Researcher: The target is an NYN domain-containing protein from Burkholderiales: MNPSSPRVMLLIDADNVSSDVIEQAVQRTMAEHGAIHVRRAYCNAETALKQQAMFKRLSVRPMVNLSAGKNSTDIALAVDAMDLAVAERPDIVVLVSSDSDFAPLVIRLREKGCRVCGIGQQGKTGDETVAVYDSFIDLQHHQSDRAAAAKPAAKRAPRAPRRAKATPAPAVARVPVLPEDVLRILDAVPELGAGGKIELNHAAERLRGAKLLGKSASSPKLFKKYPELFALTPEKTPNKVQYVGPLAS

The starting nanobody, numbered sequentially along its chain, is: QVQLQESGGGLVQAGGSLRLSCAASGSISRIFVVGWYRQAPGKQRELVAAIDGGRYAHYANSVKGRFTISRDNAANTVYLQMNSLKPEDTAVYYCNVLDQGPDDDDAWYWGQGTQVTVSS

Here is the predicted structure of the unmutated complex.
Amino acid sequence: MNPSSPRVMLLIDADNVSSDVIEQAVQRTMAEHGAIHVRRAYCNAETALKQQAMFKRLSVRPMVNLSAGKNSTDIALAVDAMDLAVAERPDIVVLVSSDSDFAPLVIRLREKGCRVCGIGQQGKTGDETVAVYDSFIDLQHHQSDRAAAAKPAAKRAPRAPRRAKATPAPAVARVPVLPEDVLRILDAVPELGAGGKIELNHAAERLRGAKLLGKSASSPKLFKKYPELFALTPEKTPNKVQYVGPLAS
Amino acid sequence: QVQLQESGGGLVQAGGSLRLSCAASGSISRIFVVGWYRQAPGKQRELVAAIDGGRYAHYANSVKGRFTISRDNAANTVYLQMNSLKPEDTAVYYCNVLDQGPDDDDAWYWGQGTQVTVSS
Repeated sequence: MNPSSPRVMLLIDADNVSSDVIEQAVQRTMAEHGAIHVRRAYCNAETALKQQAMFKRLSVRPMVNLSAGKNSTDIALAVDAMDLAVAERPDIVVLVSSDSDFAPLVIRLREKGCRVCGIGQQGKTGDETVAVYDSFIDLQHHQSDRAAAAKPAAKRAPRAPRRAKATPAPAVARVPVLPEDVLRILDAVPELGAGGKIELNHAAERLRGAKLLGKSASSPKLFKKYPELFALTPEKTPNKVQYVGPLAS
Repeated sequence: QVQLQESGGGLVQAGGSLRLSCAASGSISRIFVVGWYRQAPGKQRELVAAIDGGRYAHYANSVKGRFTISRDNAANTVYLQMNSLKPEDTAVYYCNVLDQGPDDDDAWYWGQGTQVTVSS
């Protein structure tokens, strides 16, 4: 393996995190580390069936284990993670979990030479567990936004609870078919589909070239038609745009 | 390739029972996860019951205590026993299967559906 192209495993405790967090975790891992060599979600049968479209779209393999108790998925993840670490020798392991104490697993993976990055949901992972990771990010369920905007990792949040409780994530429509004009926008500006935060006037230039935005039309107004799918920053006078919706496929 | 065939649907009076079957045929590696979905007119398809390879079952709240999912691995068949049926159980019922083979060759299959109609 070329050292400049790390081997990355993404392992998701899917019974304990929302589908929105799972999608954000895949997007961020791709953006930060590039290709993901192993993508596995550990779940019961109900979760596997309910989330099948998302798993298929994200190329995440559901690892459905015999569910006997509350922690059986955690155990299955830990066993599989160590087996994969020995067999595949990953450089980076990304663990996605809501509240599980994976500290012993993280320590053992680090002893095997892996850099271990954690992704949690809404601050539910205890501080002592967070401390054993090489980096840790808490994500908001369903876009209380902006959790995806924190690119440097490492934020166990100085004021963590404040933003976390500001707005409950809206119970927005389940995995909707993306509007046709959103699909056209993502086709015209592929950098948006990859989850990048790009200059607004660059996006507007591409959209005008694709005849999706009129000469005198306001590009922020176009993106504001879909506030749950596009984030504009700064709020008052936006100059950047980021796609924060489900992966287009 | 796997083909799924649902059967056992029909018309039944409220309070009655039906047993649905989902028989799998074709090139079957292993069937790890089986679910029954239903779709009532004008509504979205919803998961009703699920069973994994270890025989643990999960049910939608609306059917708990009335429906029982089971599987016969030797026959590659999954059953949904539906008791105490209500008019709101009227829907097309679909079998959905995850067949996991070696080395990331997982495949999801859907049956064609079987109609269940519960009259008042």

Modeller: All structures here are computed, so every binding effect is a prediction rather than a measurement.

Researcher: Weaker or stronger: the binder with G53S?

Modeller: Weaker, by prediction. This CDR2 replacement adds a small polar side chain, but neither version settles reliably on the target, so contacts offer no explanation.

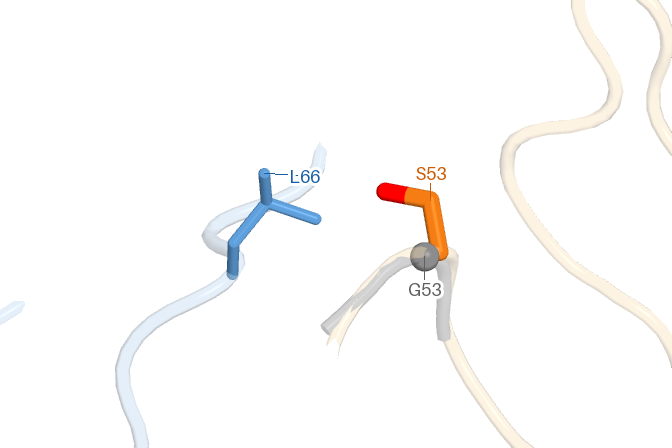
G53S near target L66, with the old binder laid onto the new pose, the old side chain gray, the new orange and target residues blue. These views use one predicted model apiece and draw its polar contacts as dashes; the text follows the consensus of the predictions, so the two can differ.

Researcher: Tell me whether the V33I variant gains or loses affinity.

Modeller: It loses predicted affinity. Isoleucine adds a carbon in CDR1, but the binder's placement stays uncertain, and so does the cause.

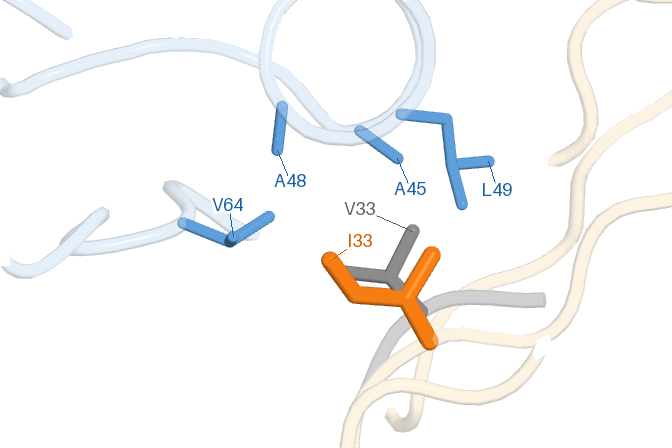
V33I with target A45, A48, L49 and V64.

Researcher: How does W108Y compare with the running best?

Modeller: It far outperforms it in the predictions and is carried forward. The binder now has a credible pose, with Y108 in CDR3 hydrogen-bonding to the backbone of target A48 and resting against target L49 and Q52. Tyrosine probably suits this helix by pairing a smaller ring with a hydroxyl.

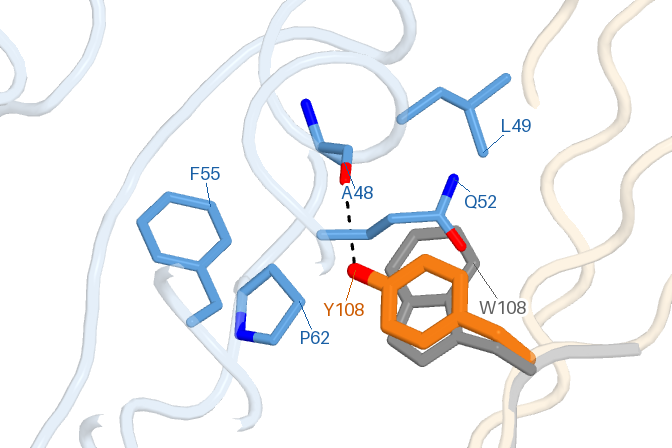
W108Y with target A48, L49, Q52, F55 and P62.

Researcher: Help me understand the effect of V34A+D105L on recognition.

Modeller: Predicted recognition improves, and both replacements stay. Binder position 34 in CDR1 only grazes target L49 before and after, while 105 in CDR3 loses its charge and holds no lasting contact either way. The contacts don't explain the gain, and neither replacement can be credited alone.

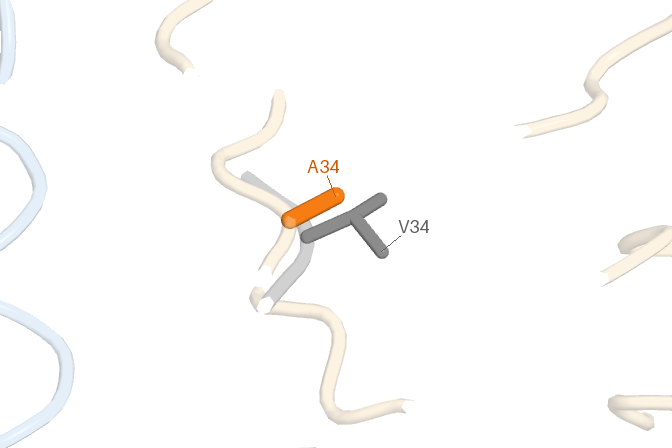
V34A, with no target residue close enough to draw.

Researcher: Explain whether G35L gains or loses affinity.

Modeller: It loses a great deal of predicted affinity. G35 in CDR1 lightly brushes target L49, and with leucine the binder has no dependable pose. There may be no room for a bulky side chain.

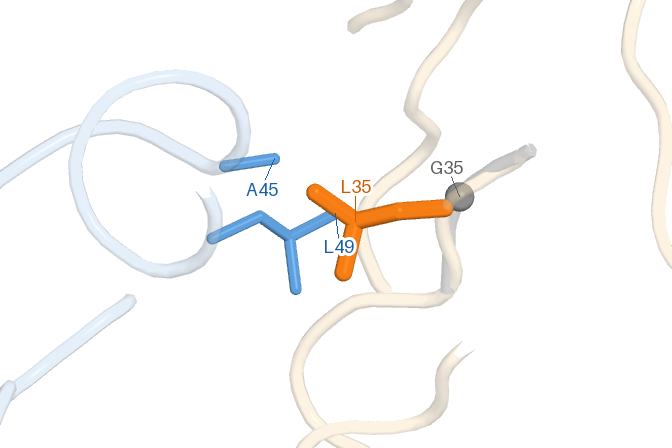
G35L laid onto the earlier pose, with target A45 and L49.

Researcher: What is the expected affinity change for Y108F?

Modeller: A predicted decrease. Phenylalanine still lies against target A48, L49 and Q52, but the hydrogen bond to the A48 backbone disappears. Since only the hydroxyl is removed, that bond likely contributes to tyrosine's advantage.

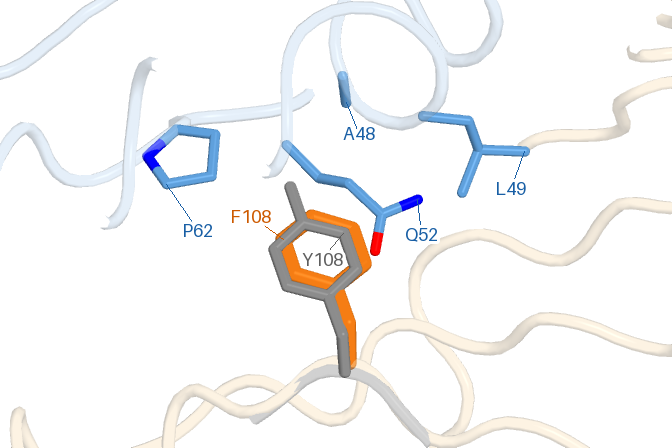
Y108F, the old binder laid onto the new pose, with target A48, L49, Q52 and P62.

Researcher: Weaker or stronger with G35N?

Modeller: Much weaker, as modelled. Glycine's light touch on target L49 again gives way to an uncertain pose. Polar and hydrophobic side chains both fare badly, suggesting that space or glycine's backbone flexibility matters here.

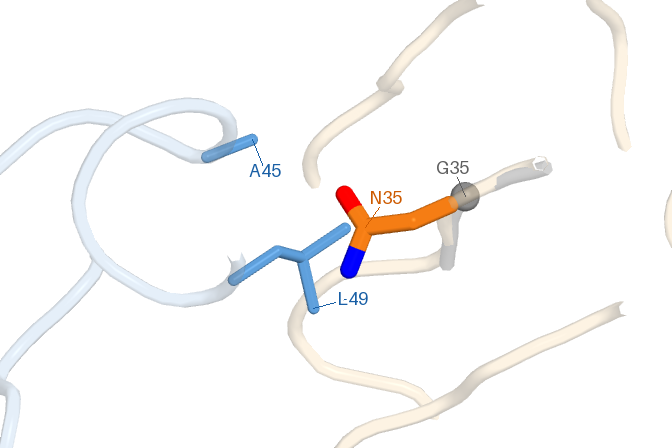
G35N laid onto the earlier pose, with target A45 and L49.

Researcher: Tell me whether F32L gains or loses affinity.

Modeller: It gains predicted affinity and joins the running best. Neither residue at this CDR1 position keeps steady contact with the target. Elsewhere, binder Q100 loses a hydrogen bond to the backbone of target P62, binder G101 loses one to target R61, and binder D106 stops packing against R61. The benefit may be indirect, since these losses don't account for it.

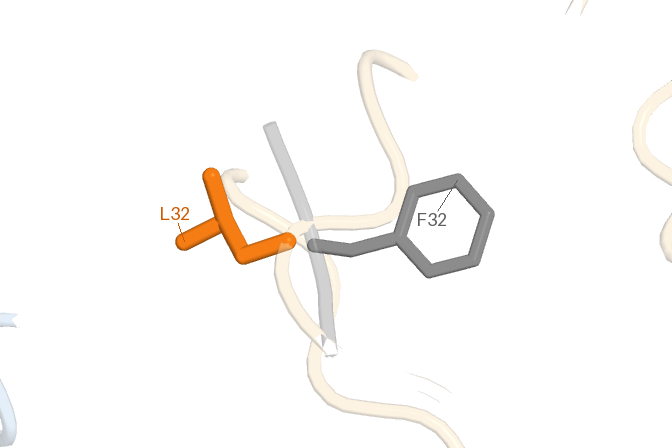
F32L, with no target residue close enough to draw.

Researcher: I would like to know how I28L+G53S compares with the running best.

Modeller: It matches it closely in predicted affinity, so neither replacement is kept. Binder position 28 in CDR1 has no stable target contact with either residue, and 53 just skims target L66 as glycine or serine.

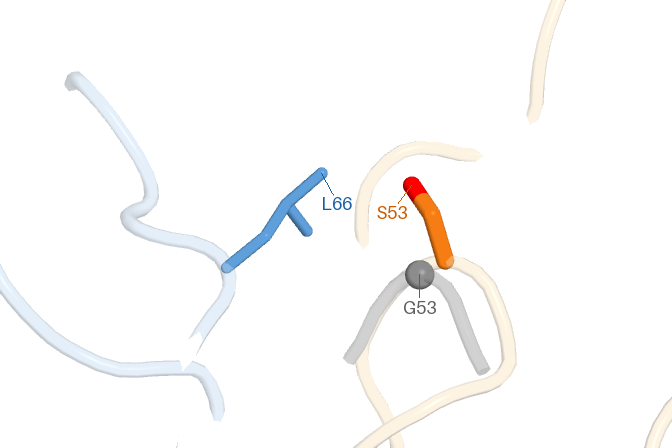
G53S with target L66.

Researcher: What does A50L do to recognition of the target?

Modeller: Recognition is predicted to suffer. A50 in CDR2 sits against target A45, and leucine also reaches target E46 and L49. However, binder Y37, L47 and Y56 lose their packing against target L49, E46 and A68, respectively. The larger side chain seems to gain its contacts at the expense of others.

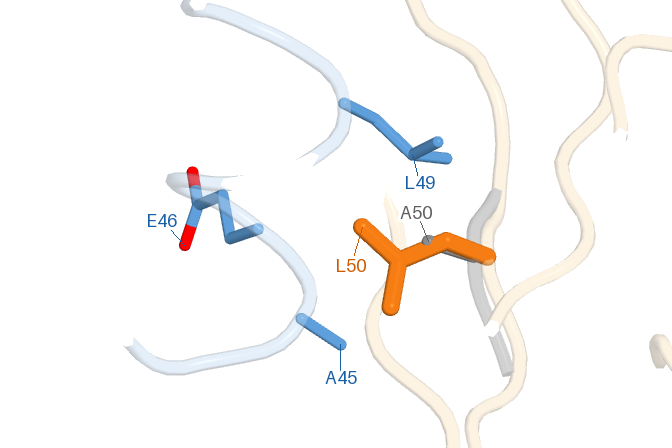
A50L, the old binder laid onto the new pose, with target A45, E46 and L49.

Researcher: Explain whether V33T+D104A gains or loses affinity.

Modeller: It loses predicted affinity heavily, and the pose shifts. Binder T33 keeps valine's contacts with target A45, L49 and V64, while position 104 in CDR3 remains marginally in touch with target R61. A hydroxyl in that hydrophobic patch could be costly, as could removing a negative charge near arginine, but this step cannot separate them.

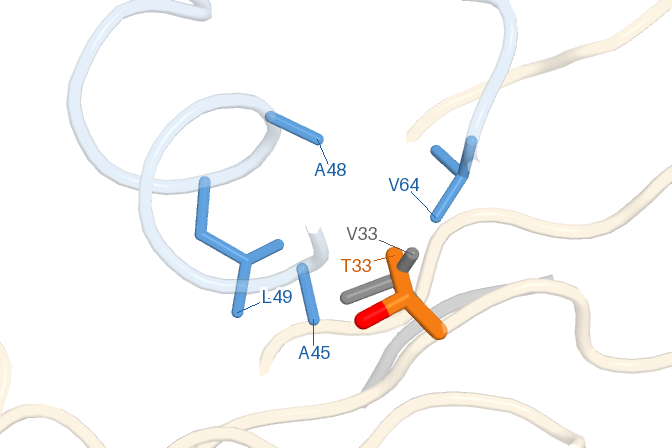
V33T with target A45, A48, L49 and V64.

Researcher: What affinity change is expected for G53S alone on the current running best?

Modeller: None to speak of is predicted, and glycine stays. Both residues only graze target L66. The earlier loss came in a binder without a settled pose, so it may say little about this interface.

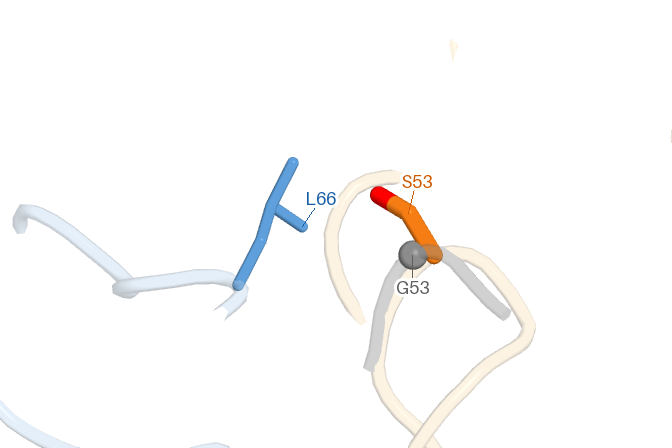
G53S, the old binder laid onto the new pose, with target L66.

Researcher: Weaker or stronger with H58S?

Modeller: Neither, by prediction, so histidine stays. H58 in CDR2 leans on target E46, which serine scarcely reaches, and binder Y108 also loses its packing against target L49. The histidine contact appears dispensable.

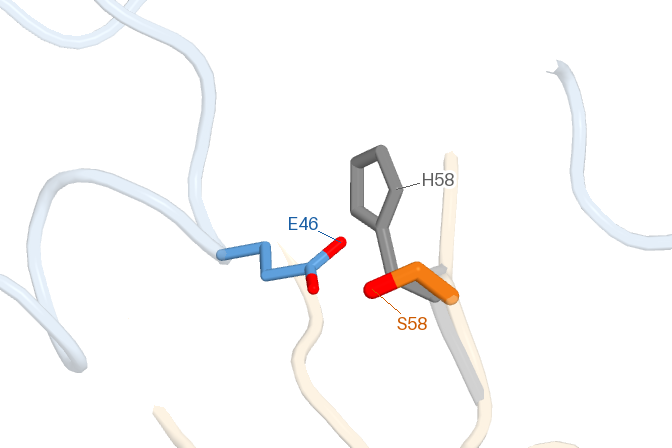
H58S, the old binder laid onto the new pose, with target E46.

Researcher: Tell me whether A50N+D104T gains or loses affinity.

Modeller: It loses predicted affinity sharply. Binder A50 rested on target A45 and binder D104 brushed target R61, but the variant has no reliable pose. Crowding at 50 would fit the leucine result, and lost charge at 104 would fit V33T+D104A. Either or both could be responsible.

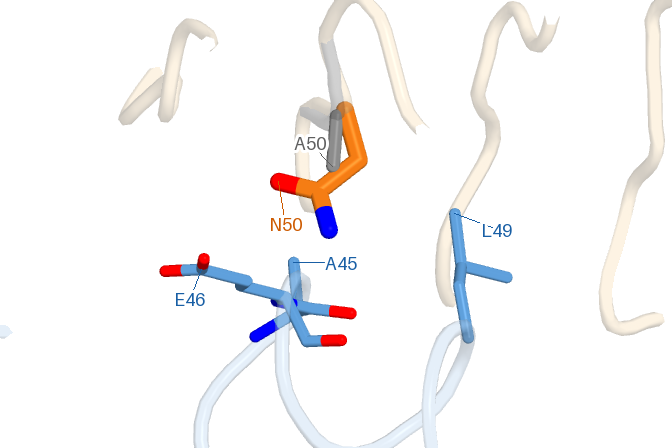
A50N laid onto the earlier pose, with target A45, E46 and L49.

Researcher: How does V33A compare with the running best?

Modeller: Its predicted affinity is about the same, and valine is retained. Alanine still meets target A45, L49 and V64. Binder A50 gains contact with target E46, and binder D52 hydrogen-bonds to the backbone of target S67, perhaps offsetting the smaller side chain.

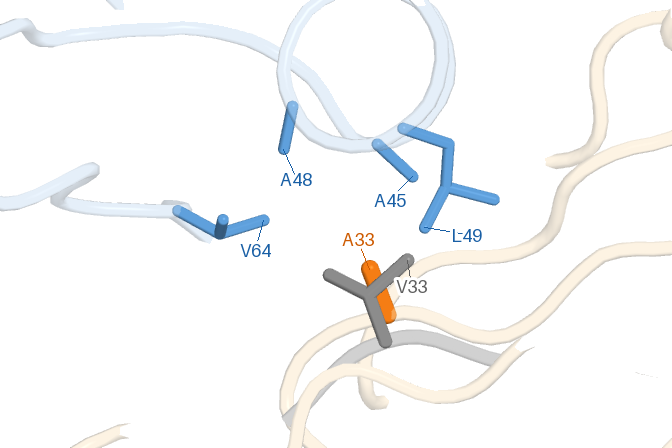
V33A with target A45, A48, L49 and V64.

Researcher: Help me understand how Y108K affects recognition.

Modeller: Predicted recognition suffers badly. Tyrosine bonds to the backbone of target A48 and covers A48, L49 and Q52, whereas lysine leaves no trustworthy pose. A flexible, charged chain probably cannot replace the ring on this uncharged patch.

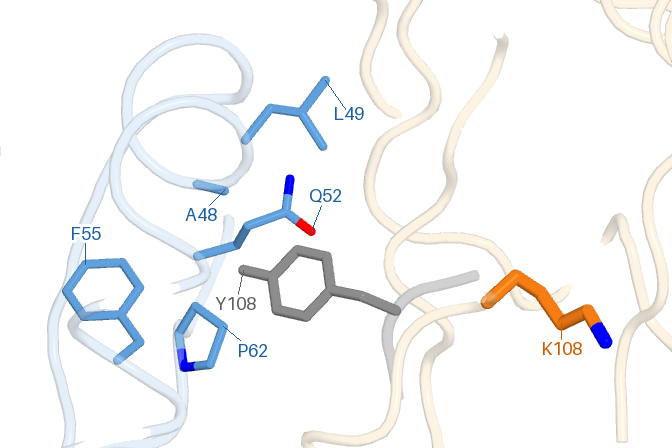
Y108K laid onto the earlier pose, with target A48, L49, Q52, F55 and P62.

Researcher: Which design is best overall?

Modeller: The one with F32L+V34A+D105L+W108Y. It is predicted to bind far better than the start, with moderate confidence in its interface: QVQLQESGGGLVQAGGSLRLSCAASGSISRILVAGWYRQAPGKQRELVAAIDGGRYAHYANSVKGRFTISRDNAANTVYLQMNSLKPEDTAVYYCNVLDQGPDDLDAYYWGQGTQVTVSS

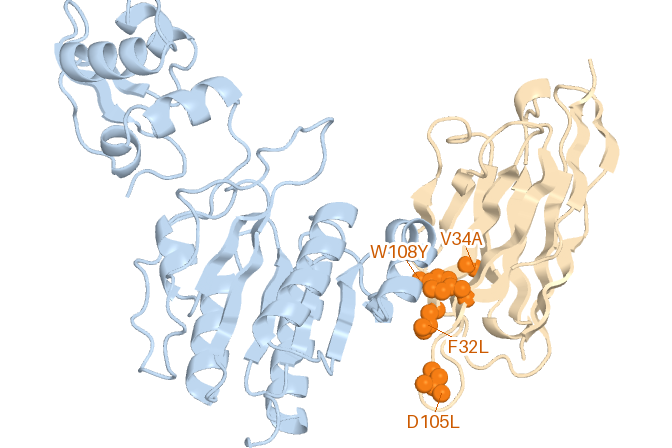
The final complex, with the target pale blue, the binder pale orange and side chains that differ from the start as orange spheres.

Researcher: What does this target want from a binder?

Modeller: The predictions favor covering the target's helical stretch from A45 to Q52. Tyrosine is preferred at binder 108, offering a ring for packing and a hydroxyl for the A48 backbone. Small nonpolar residues suit binder 33, facing target A45, L49 and V64, and binder 50, facing A45. Glycine is favored at binder 35.

The framework contributes too: binder Y37 packs against target L49 and bonds to its backbone, L47 meets target E46 and K50, and W110 meets target Q52. Binder N96 hydrogen-bonds to target Q52, binder Y56 rests on target A68, and binder D106 forms a salt bridge with target R61. Apart from 108, 33 and 50, these contacting positions go unvaried, so their preferences are unknown, while binder 53 and 58 tolerate serine.

The predictions argue against added bulk at binder 35 or 50, and against tryptophan, phenylalanine or lysine at 108. More tentatively, they favor keeping binder 33 nonpolar and D104 acidic, since the evidence there comes from paired replacements.